# Designing a minibinder for Enterococcus arsenate reductase

A phenylalanine sits on a surface helix of Enterococcus arsenate reductase (thioredoxin), offering its aromatic ring to a binder. Around it lie aliphatic side chains, prolines and several polar residues. This is the site for our 75-residue minibinder.

Target sequence: MKKIYFLCTGNSCRSQIAEGYARKYLSTSKFEIRSAGIETHGLNPRAVKIMAEDGIDISKQTSDLIDRDYFAQADLIITLCGDAKDKCPAVPNNHEHLHWDLKDPAQAVGSEEEILAEFRKVREVIKTKVSDLNQYAPSL

Starting binder: NYNMSEREAEELLERLDRLDTLEDMRRALRERGYEEIYEDFQRRTGGRGDAEQFKLYFWMHYVYPAERERRRRNQ

Predicted complex (target, then binder):
Amino acid sequence: MKKIYFLCTGNSCRSQIAEGYARKYLSTSKFEIRSAGIETHGLNPRAVKIMAEDGIDISKQTSDLIDRDYFAQADLIITLCGDAKDKCPAVPNNHEHLHWDLKDPAQAVGSEEEILAEFRKVREVIKTKVSDLNQYAPSL
Amino acid sequence: NYNMSEREAEELLERLDRLDTLEDMRRALRERGYEEIYEDFQRRTGGRGDAEQFKLYFWMHYVYPAERERRRRNQ
């Protein structure tokens, strides 16, 4: 079973969205999925809202600090940090690692509609990238 | 840029894991000449980090990379 760890700064938006799609679309007989951050900012209600719009309930997911043992055992670490102010986890060069350069939608400014539009934009990118993950383990 | 040995890093992490406060951790690092590691953490967190975050930061930057490299070489 392949272990995937989705990481961002606060584990509130980007990595939570990624966990939601991965648990929905990846085979649970082949993949174990967790997410975490270097800080814990709580699950963002806007992330819950826009995932529910796509039929995925992430409301019971938790915002967690990186677990050292799971980090060390992970077959693939995926970082979802892209803003200049992000405190992205440092992944050693000798660890299997993908970096998805994504802005933190929680930092968006504007009307509620404009902020939600940024959440949806980031959601769609993450959905596509998670859907492509089946290609990373064709030889399982 | 520290030339901290893997053994020294592991020993220091064990000590940090027994401490409760950032000030105690800063002091422990200063005693070993590594206070700059604490100061880098403060810069990265904008002074808002806590003790558990510092332990994770230290492990991730100074302990785990060497552990992983050793594991790869033993294959």

That ring is the target's Phe71, and the binder meets it with Trp59, Met60 and Tyr64 of helix 4. On the same helix, Leu56 rests against target Leu65 and Ile66, while Arg68, Glu69 and Arg72 reach target Asn94. From helix 1, Asp17 forms a salt bridge with the target's own Arg68.

All structures and outcomes here are computed, and none is confirmed by experiment. Each mutant is built on, and compared with, the current lead, initially the starting binder.

## Mutant 1

In terms of predicted binding, L56N, M60I and P65D are a large step backward. The binder no longer docks convincingly. Losing Leu56's hydrophobic contact with target Leu65 and Ile66 may contribute, as may putting a β-branched residue beside target Phe71.

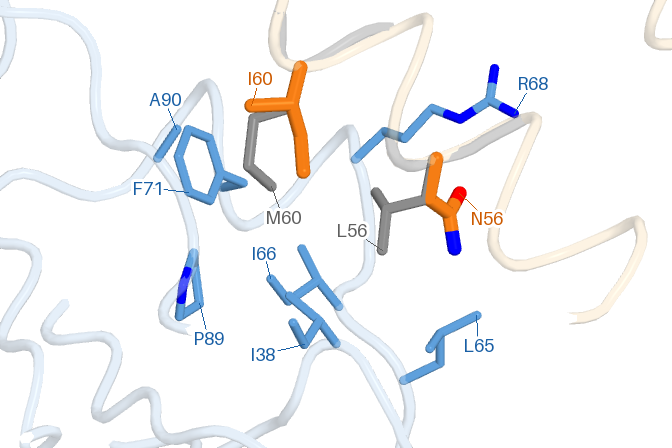
M60I and L56N overlaid on the earlier pose (old side chains gray, new orange), with target residues including Leu65, Ile66 and Phe71 in blue. These views use one predicted model apiece and draw its polar contacts as dashes; the description keeps to bonds found in a majority of the models.

## Mutant 2

Q53K, L56F and R72N register as a steep regression in modelled binding. No reliable pose emerges. Phenylalanine keeps position 56 hydrophobic, so shape may matter there too, though the mutant also gives up Arg72, which touches target Asn94.

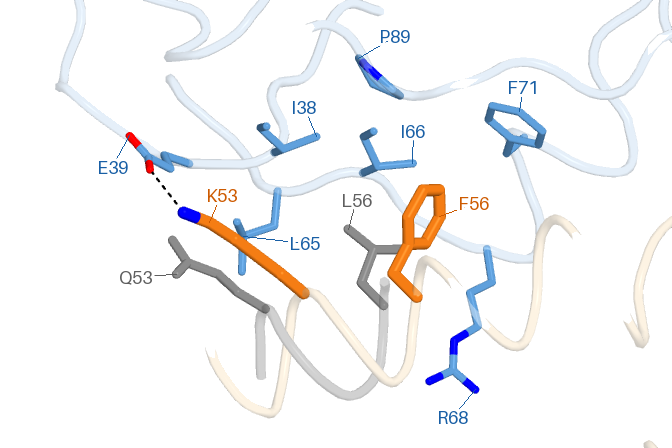
L56F and Q53K near target Glu39, Leu65 and Ile66.

## Mutant 3

In the R44H, L56E, R72K mutant, predicted recognition of the target is far poorer. Its placement is uncertain. A plausible cause is the cost of burying a carboxylate where leucine meets target Leu65 and Ile66.

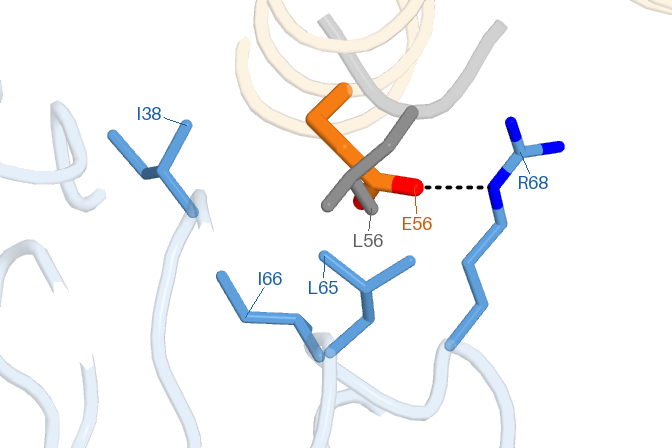
L56E beside target Leu65 and Ile66.

## Mutant 4

Under D17N, R44E and E69D, computed binding is badly impaired. There is no trustworthy pose to inspect, but neutral Asn17 cannot keep the salt bridge to target Arg68, and the shorter Asp69 may miss target Asn94.

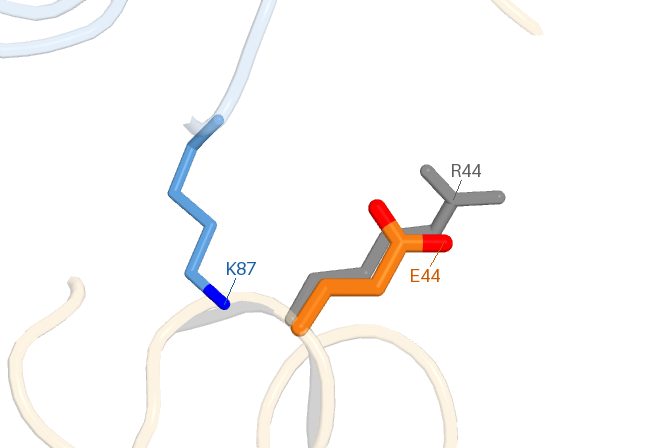
R44E overlaid on the earlier pose, near target Lys87.

## Mutant 5

Here's the takeaway for G46E, M60L and R68V: predicted binding improves greatly. The binder shifts, and Leu60 keeps target Phe71 and Pro89 while releasing Ile66 and Ala90. Val68 trades arginine's hydrogen bond to the target backbone for packing against Pro92 and Asn94. Glu46 makes no lasting contact.

Elsewhere, binder Leu13 reaches target Arg68, Gln53 meets target Leu65, and Tyr64 adds a hydrogen bond to target Asn94, while binder His61 and Arg72 lose contacts. Compact hydrophobic side chains may let the helix seat better. All three changes carry forward as the current lead.

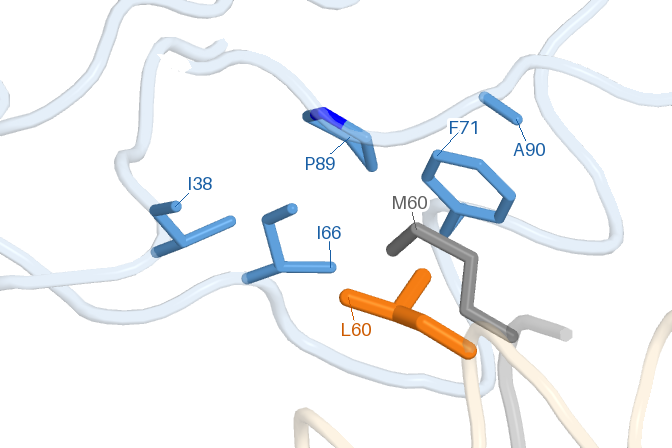
M60L among target Ile66, Phe71 and Pro89.

## Mutant 6

For modelled binding, R44F, Q53E and F54A are a big step back. Phe44 lies against target Ile38 and Lys87, Glu53 brings a like charge near target Glu39, and Ala54 stays off the interface. Binder Tyr64 loses its hydrogen bond to target Asn94. These contacts do not single out a culprit.

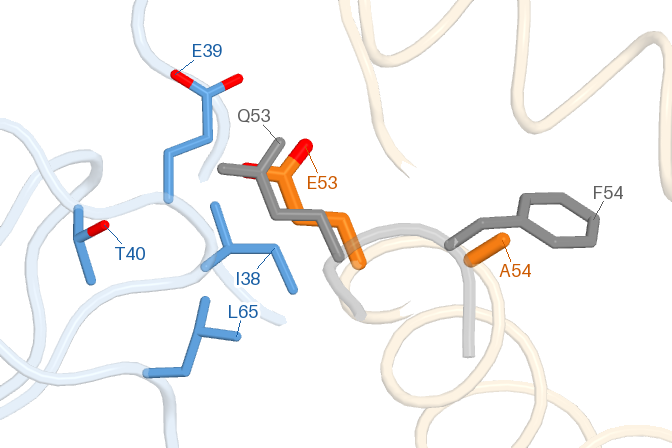
Q53E and F54A, with target Glu39 and Leu65.

## Mutant 7

T45H, Q53M and Y64E mark a major predicted regression. His45 gains a hydrogen bond to target Glu39, and Met53 keeps glutamine's partners. Glu64 holds target Phe71 and His95 but loses Ala72, Pro92 and Asn94, suggesting that a carboxylate cannot replace the broad ring.

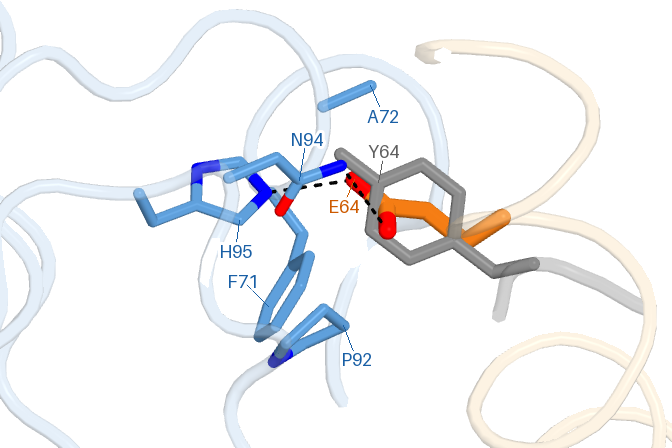
Y64E facing target Phe71, Pro92, Asn94 and His95.

## Mutant 8

With L13E, Q53E and L56D, recognition is expected to be much poorer. No dependable complex appears. Two leucines that cover target Arg68, Leu65 and Ile66 become acids, which probably prefer water to that packing.

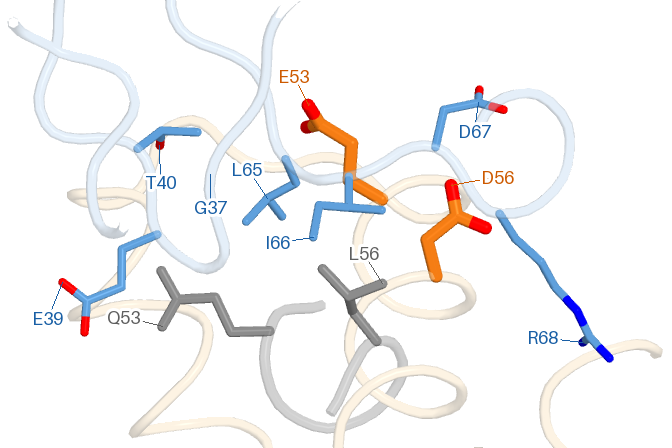
L56D and Q53E near target Glu39, Leu65 and Ile66.

## Mutant 9

Under Y64F, A66F and V68R, predicted binding is severely impaired. Lacking the hydroxyl, Phe64 loses the hydrogen bonds to target Asn94 and His95, and it also leaves Phe71 and Pro92. Binder Arg68 hydrogen-bonds to target Asn94 but gives up Pro92, and Phe66 finds no steady partner. The new bonds apparently cannot cover the losses.

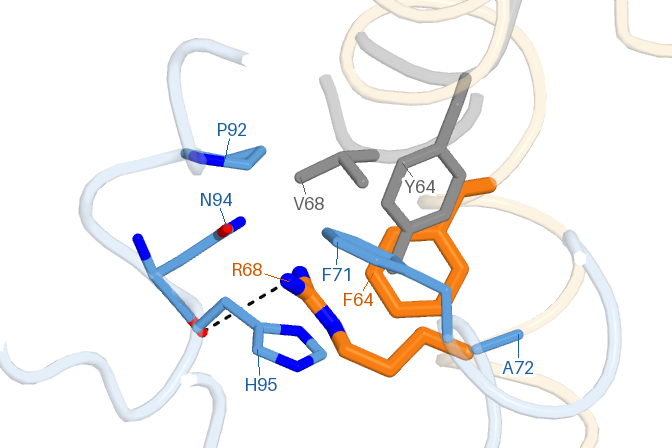
Y64F and V68R beside target Pro92, Asn94 and His95.

## Mutant 10

The takeaway for T45H, Q53E and H61N: computed binding improves. Where threonine only grazes target Glu39, His45 packs and hydrogen-bonds. Glu53 keeps contact with target Glu39 and Leu65, and Asn61 has no stable contact. The histidine is the likeliest contributor, though it is not tested alone. This becomes the current lead.

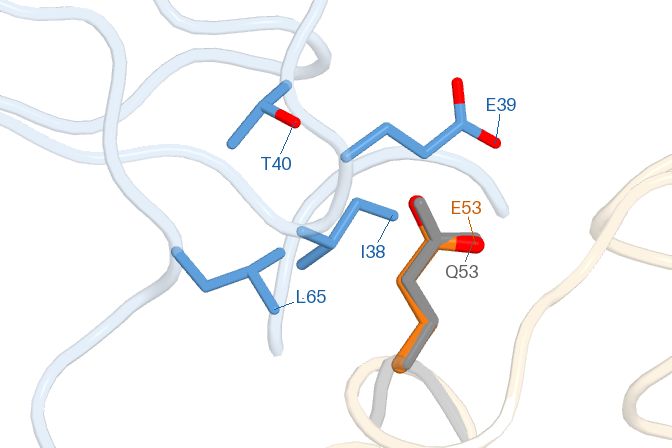
Q53E next to target Glu39 and Leu65.

## Mutant 11

In terms of expected binding, H45L, E53T and L56W are a long step backward. The pose moves, with Trp56 leaving target Leu65 and spreading over Ile38, Ile66, Arg68 and Phe71. Leu45 turns to target Lys87 and Thr53 to target Ile38, both abandoning Glu39. The bulky indole may push the helix out of place.

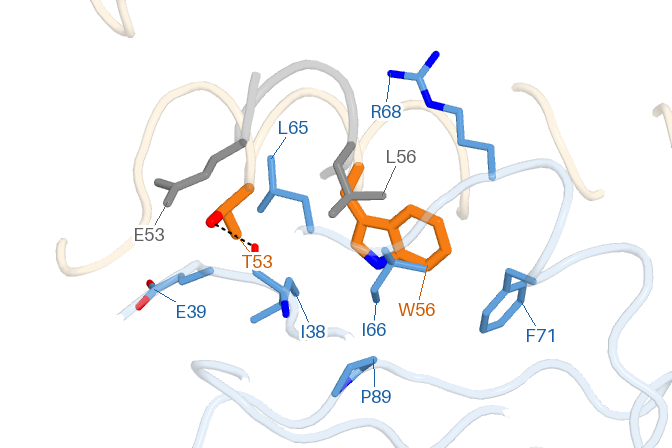
L56W and E53T among target Ile38, Leu65, Ile66 and Phe71.

## Mutant 12

D17W, W59Y and Y64I come out as a sharp regression in predicted binding. The binder finds no convincing position, perhaps because the salt bridge to target Arg68 and both original rings against Phe71 go at once.

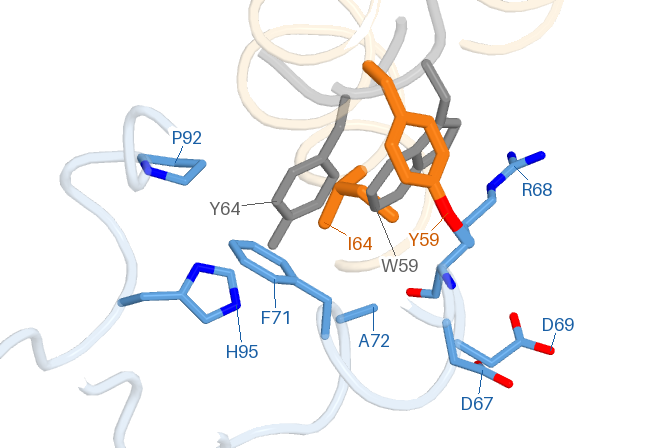
Y64I and W59Y near target Arg68, Phe71 and His95.

## Mutant 13

In the E53Q, L60I, Y64F mutant, modelled recognition is far poorer. Gln53 loses target Glu39, and Ile60 loses target Phe71. Phe64 retains the ring's packing but neither hydrogen bond, again hinting that the hydroxyl matters.

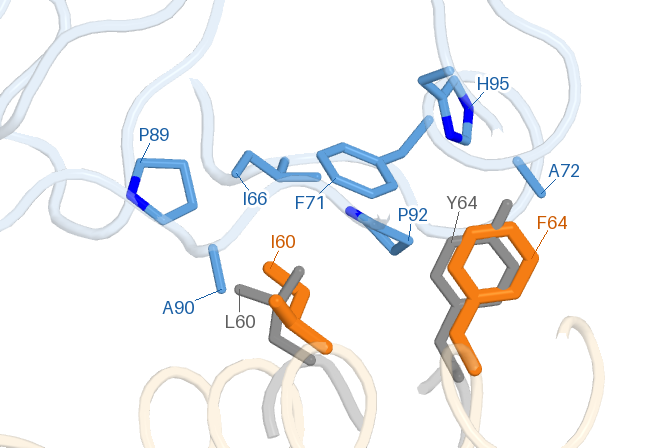
Y64F and L60I around target Phe71, Pro89 and His95.

## Mutant 14

Under M25I, D50T and F54A, predicted binding is improved. None of these positions holds the target before or after, so contacts do not explain the gain. All three join the current lead. With Q53E and F54A now both accepted, suspicion for mutant 6 falls on R44F, although the backgrounds differ.

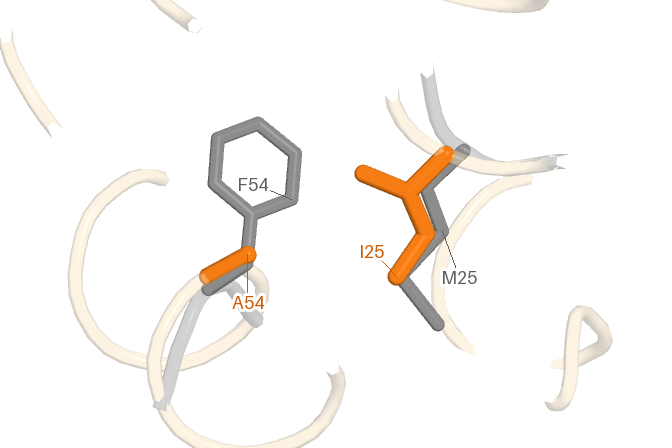
M25I and F54A, with no target residue close enough to draw.

## Mutant 15

Here's the takeaway for D17E, H45T and E53Q: modelled binding deteriorates. Glu17 preserves the salt bridge, and Gln53 removes a like charge near target Glu39. However, Thr45 gives up histidine's hold on target Ile38 and Glu39, a likely cost, and binder Leu13 slips off target Arg68.

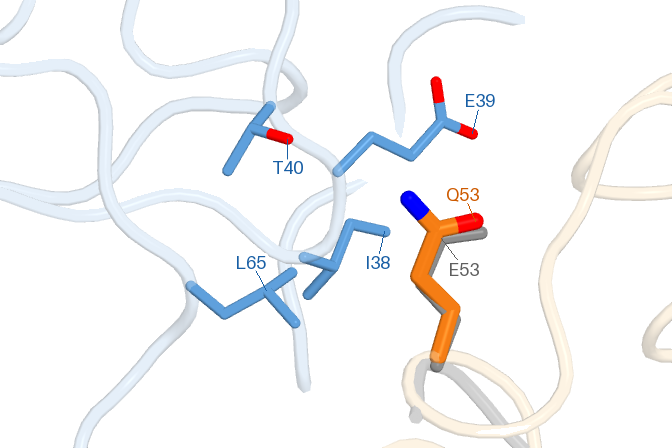
E53Q beside target Glu39 and Leu65.

## Mutant 16

For computed binding, L56D, Y64F and V68R are a large step back. No credible pose remains. Each change has appeared in an earlier setback, and together they plausibly weaken the grip at both target Leu65 and Asn94.

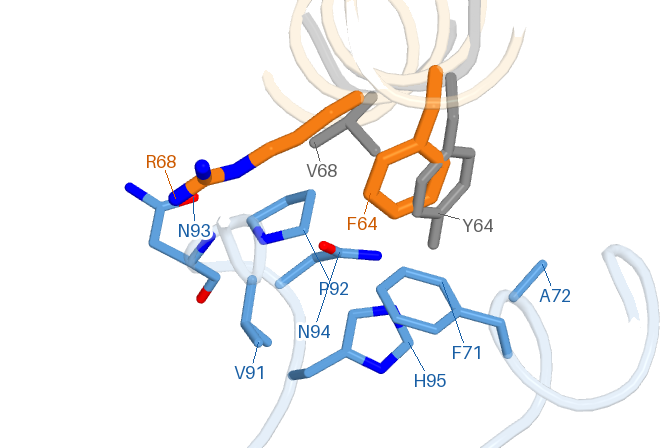
Y64F and V68R overlaid on the earlier pose, near target Pro92, Asn94 and His95.

## Mutant 17

E53D, K55S and L60R amount to a deep predicted regression. Docking becomes uncertain. The chief suspect is Arg60, which brings a charge where leucine touches the nonpolar rings of target Phe71 and Pro89.

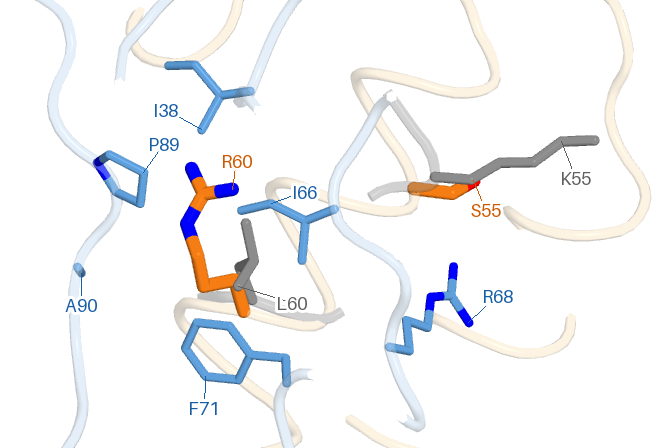
L60R and K55S near target Arg68, Phe71 and Pro89.

## Mutant 18

With L13V, K55S and R71G, predicted recognition is much poorer. Ser55 gains a hydrogen bond to target Arg68, but the shorter Val13 hardly reaches that residue. Position 71 has no steady contact either way, though glycine could destabilize helix 4.

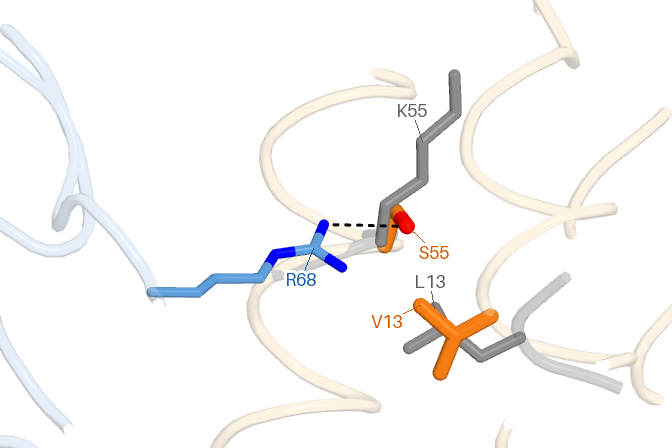
L13V and K55S around target Arg68.

## Mutant 19

Under H45N, K55Q and W59Y, expected binding is heavily impaired. Tyr59 keeps target Arg68 but loses Phe71 and Ala72, Asn45 loses the hydrogen bond to target Glu39, and Gln55 remains marginal. Binder Leu13, Tyr64 and Val68 also shed contacts. The smaller residues at 45 and 59 may simply lack the reach.

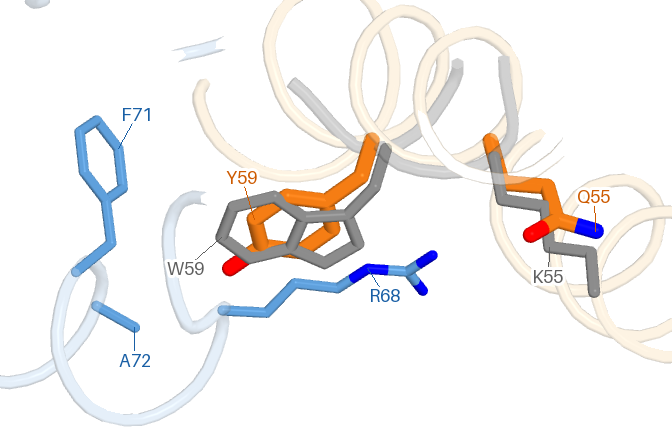
W59Y and K55Q beside target Arg68, Phe71 and Ala72.

## What this target wants

The best design is mutant 14, predicted to bind far better than the start. It carries M25I, T45H, G46E, D50T, Q53E, F54A, M60L, H61N and R68V.

Final binder: NYNMSEREAEELLERLDRLDTLEDIRRALRERGYEEIYEDFQRRHEGRGTAEEAKLYFWLNYVYPAEVERRRRNQ

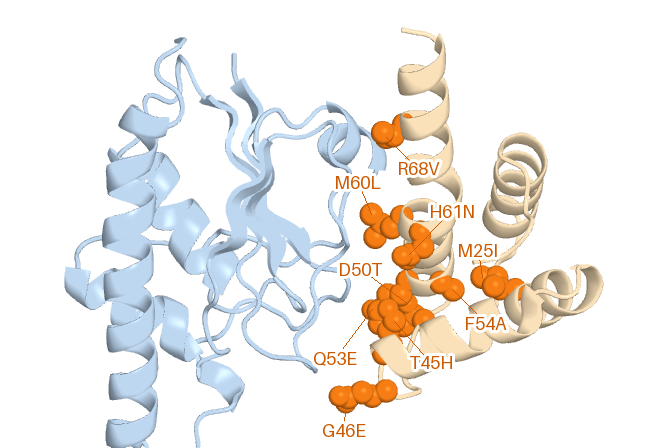
The final complex, with the target pale blue, the binder pale orange and side chains that differ from the start as orange spheres.

Because the changes come in threes, preferences at single positions are inferences. The predictions favor a hydrophobic stripe along helix 4: Leu56 on target Leu65 and Ile66, Trp59 across target Arg68, Phe71 and Ala72, Leu60 on target Phe71 and Pro89, and a compact Val68 on target Pro92. Tyrosine suits position 64 because it both packs and hydrogen-bonds, reaching target Asn94 and His95.

At the edges, they favor Leu13 and an acid at 17 for target Arg68, Arg44 against target Ile38 and Lys87, and His45 for target Glu39. Binder Glu53 seems tolerated despite the nearby like charge.

The predictions argue against polar or aromatic residues at 56, charge or β-branching at 60, a smaller ring at 59, and removing the hydroxyl at 64.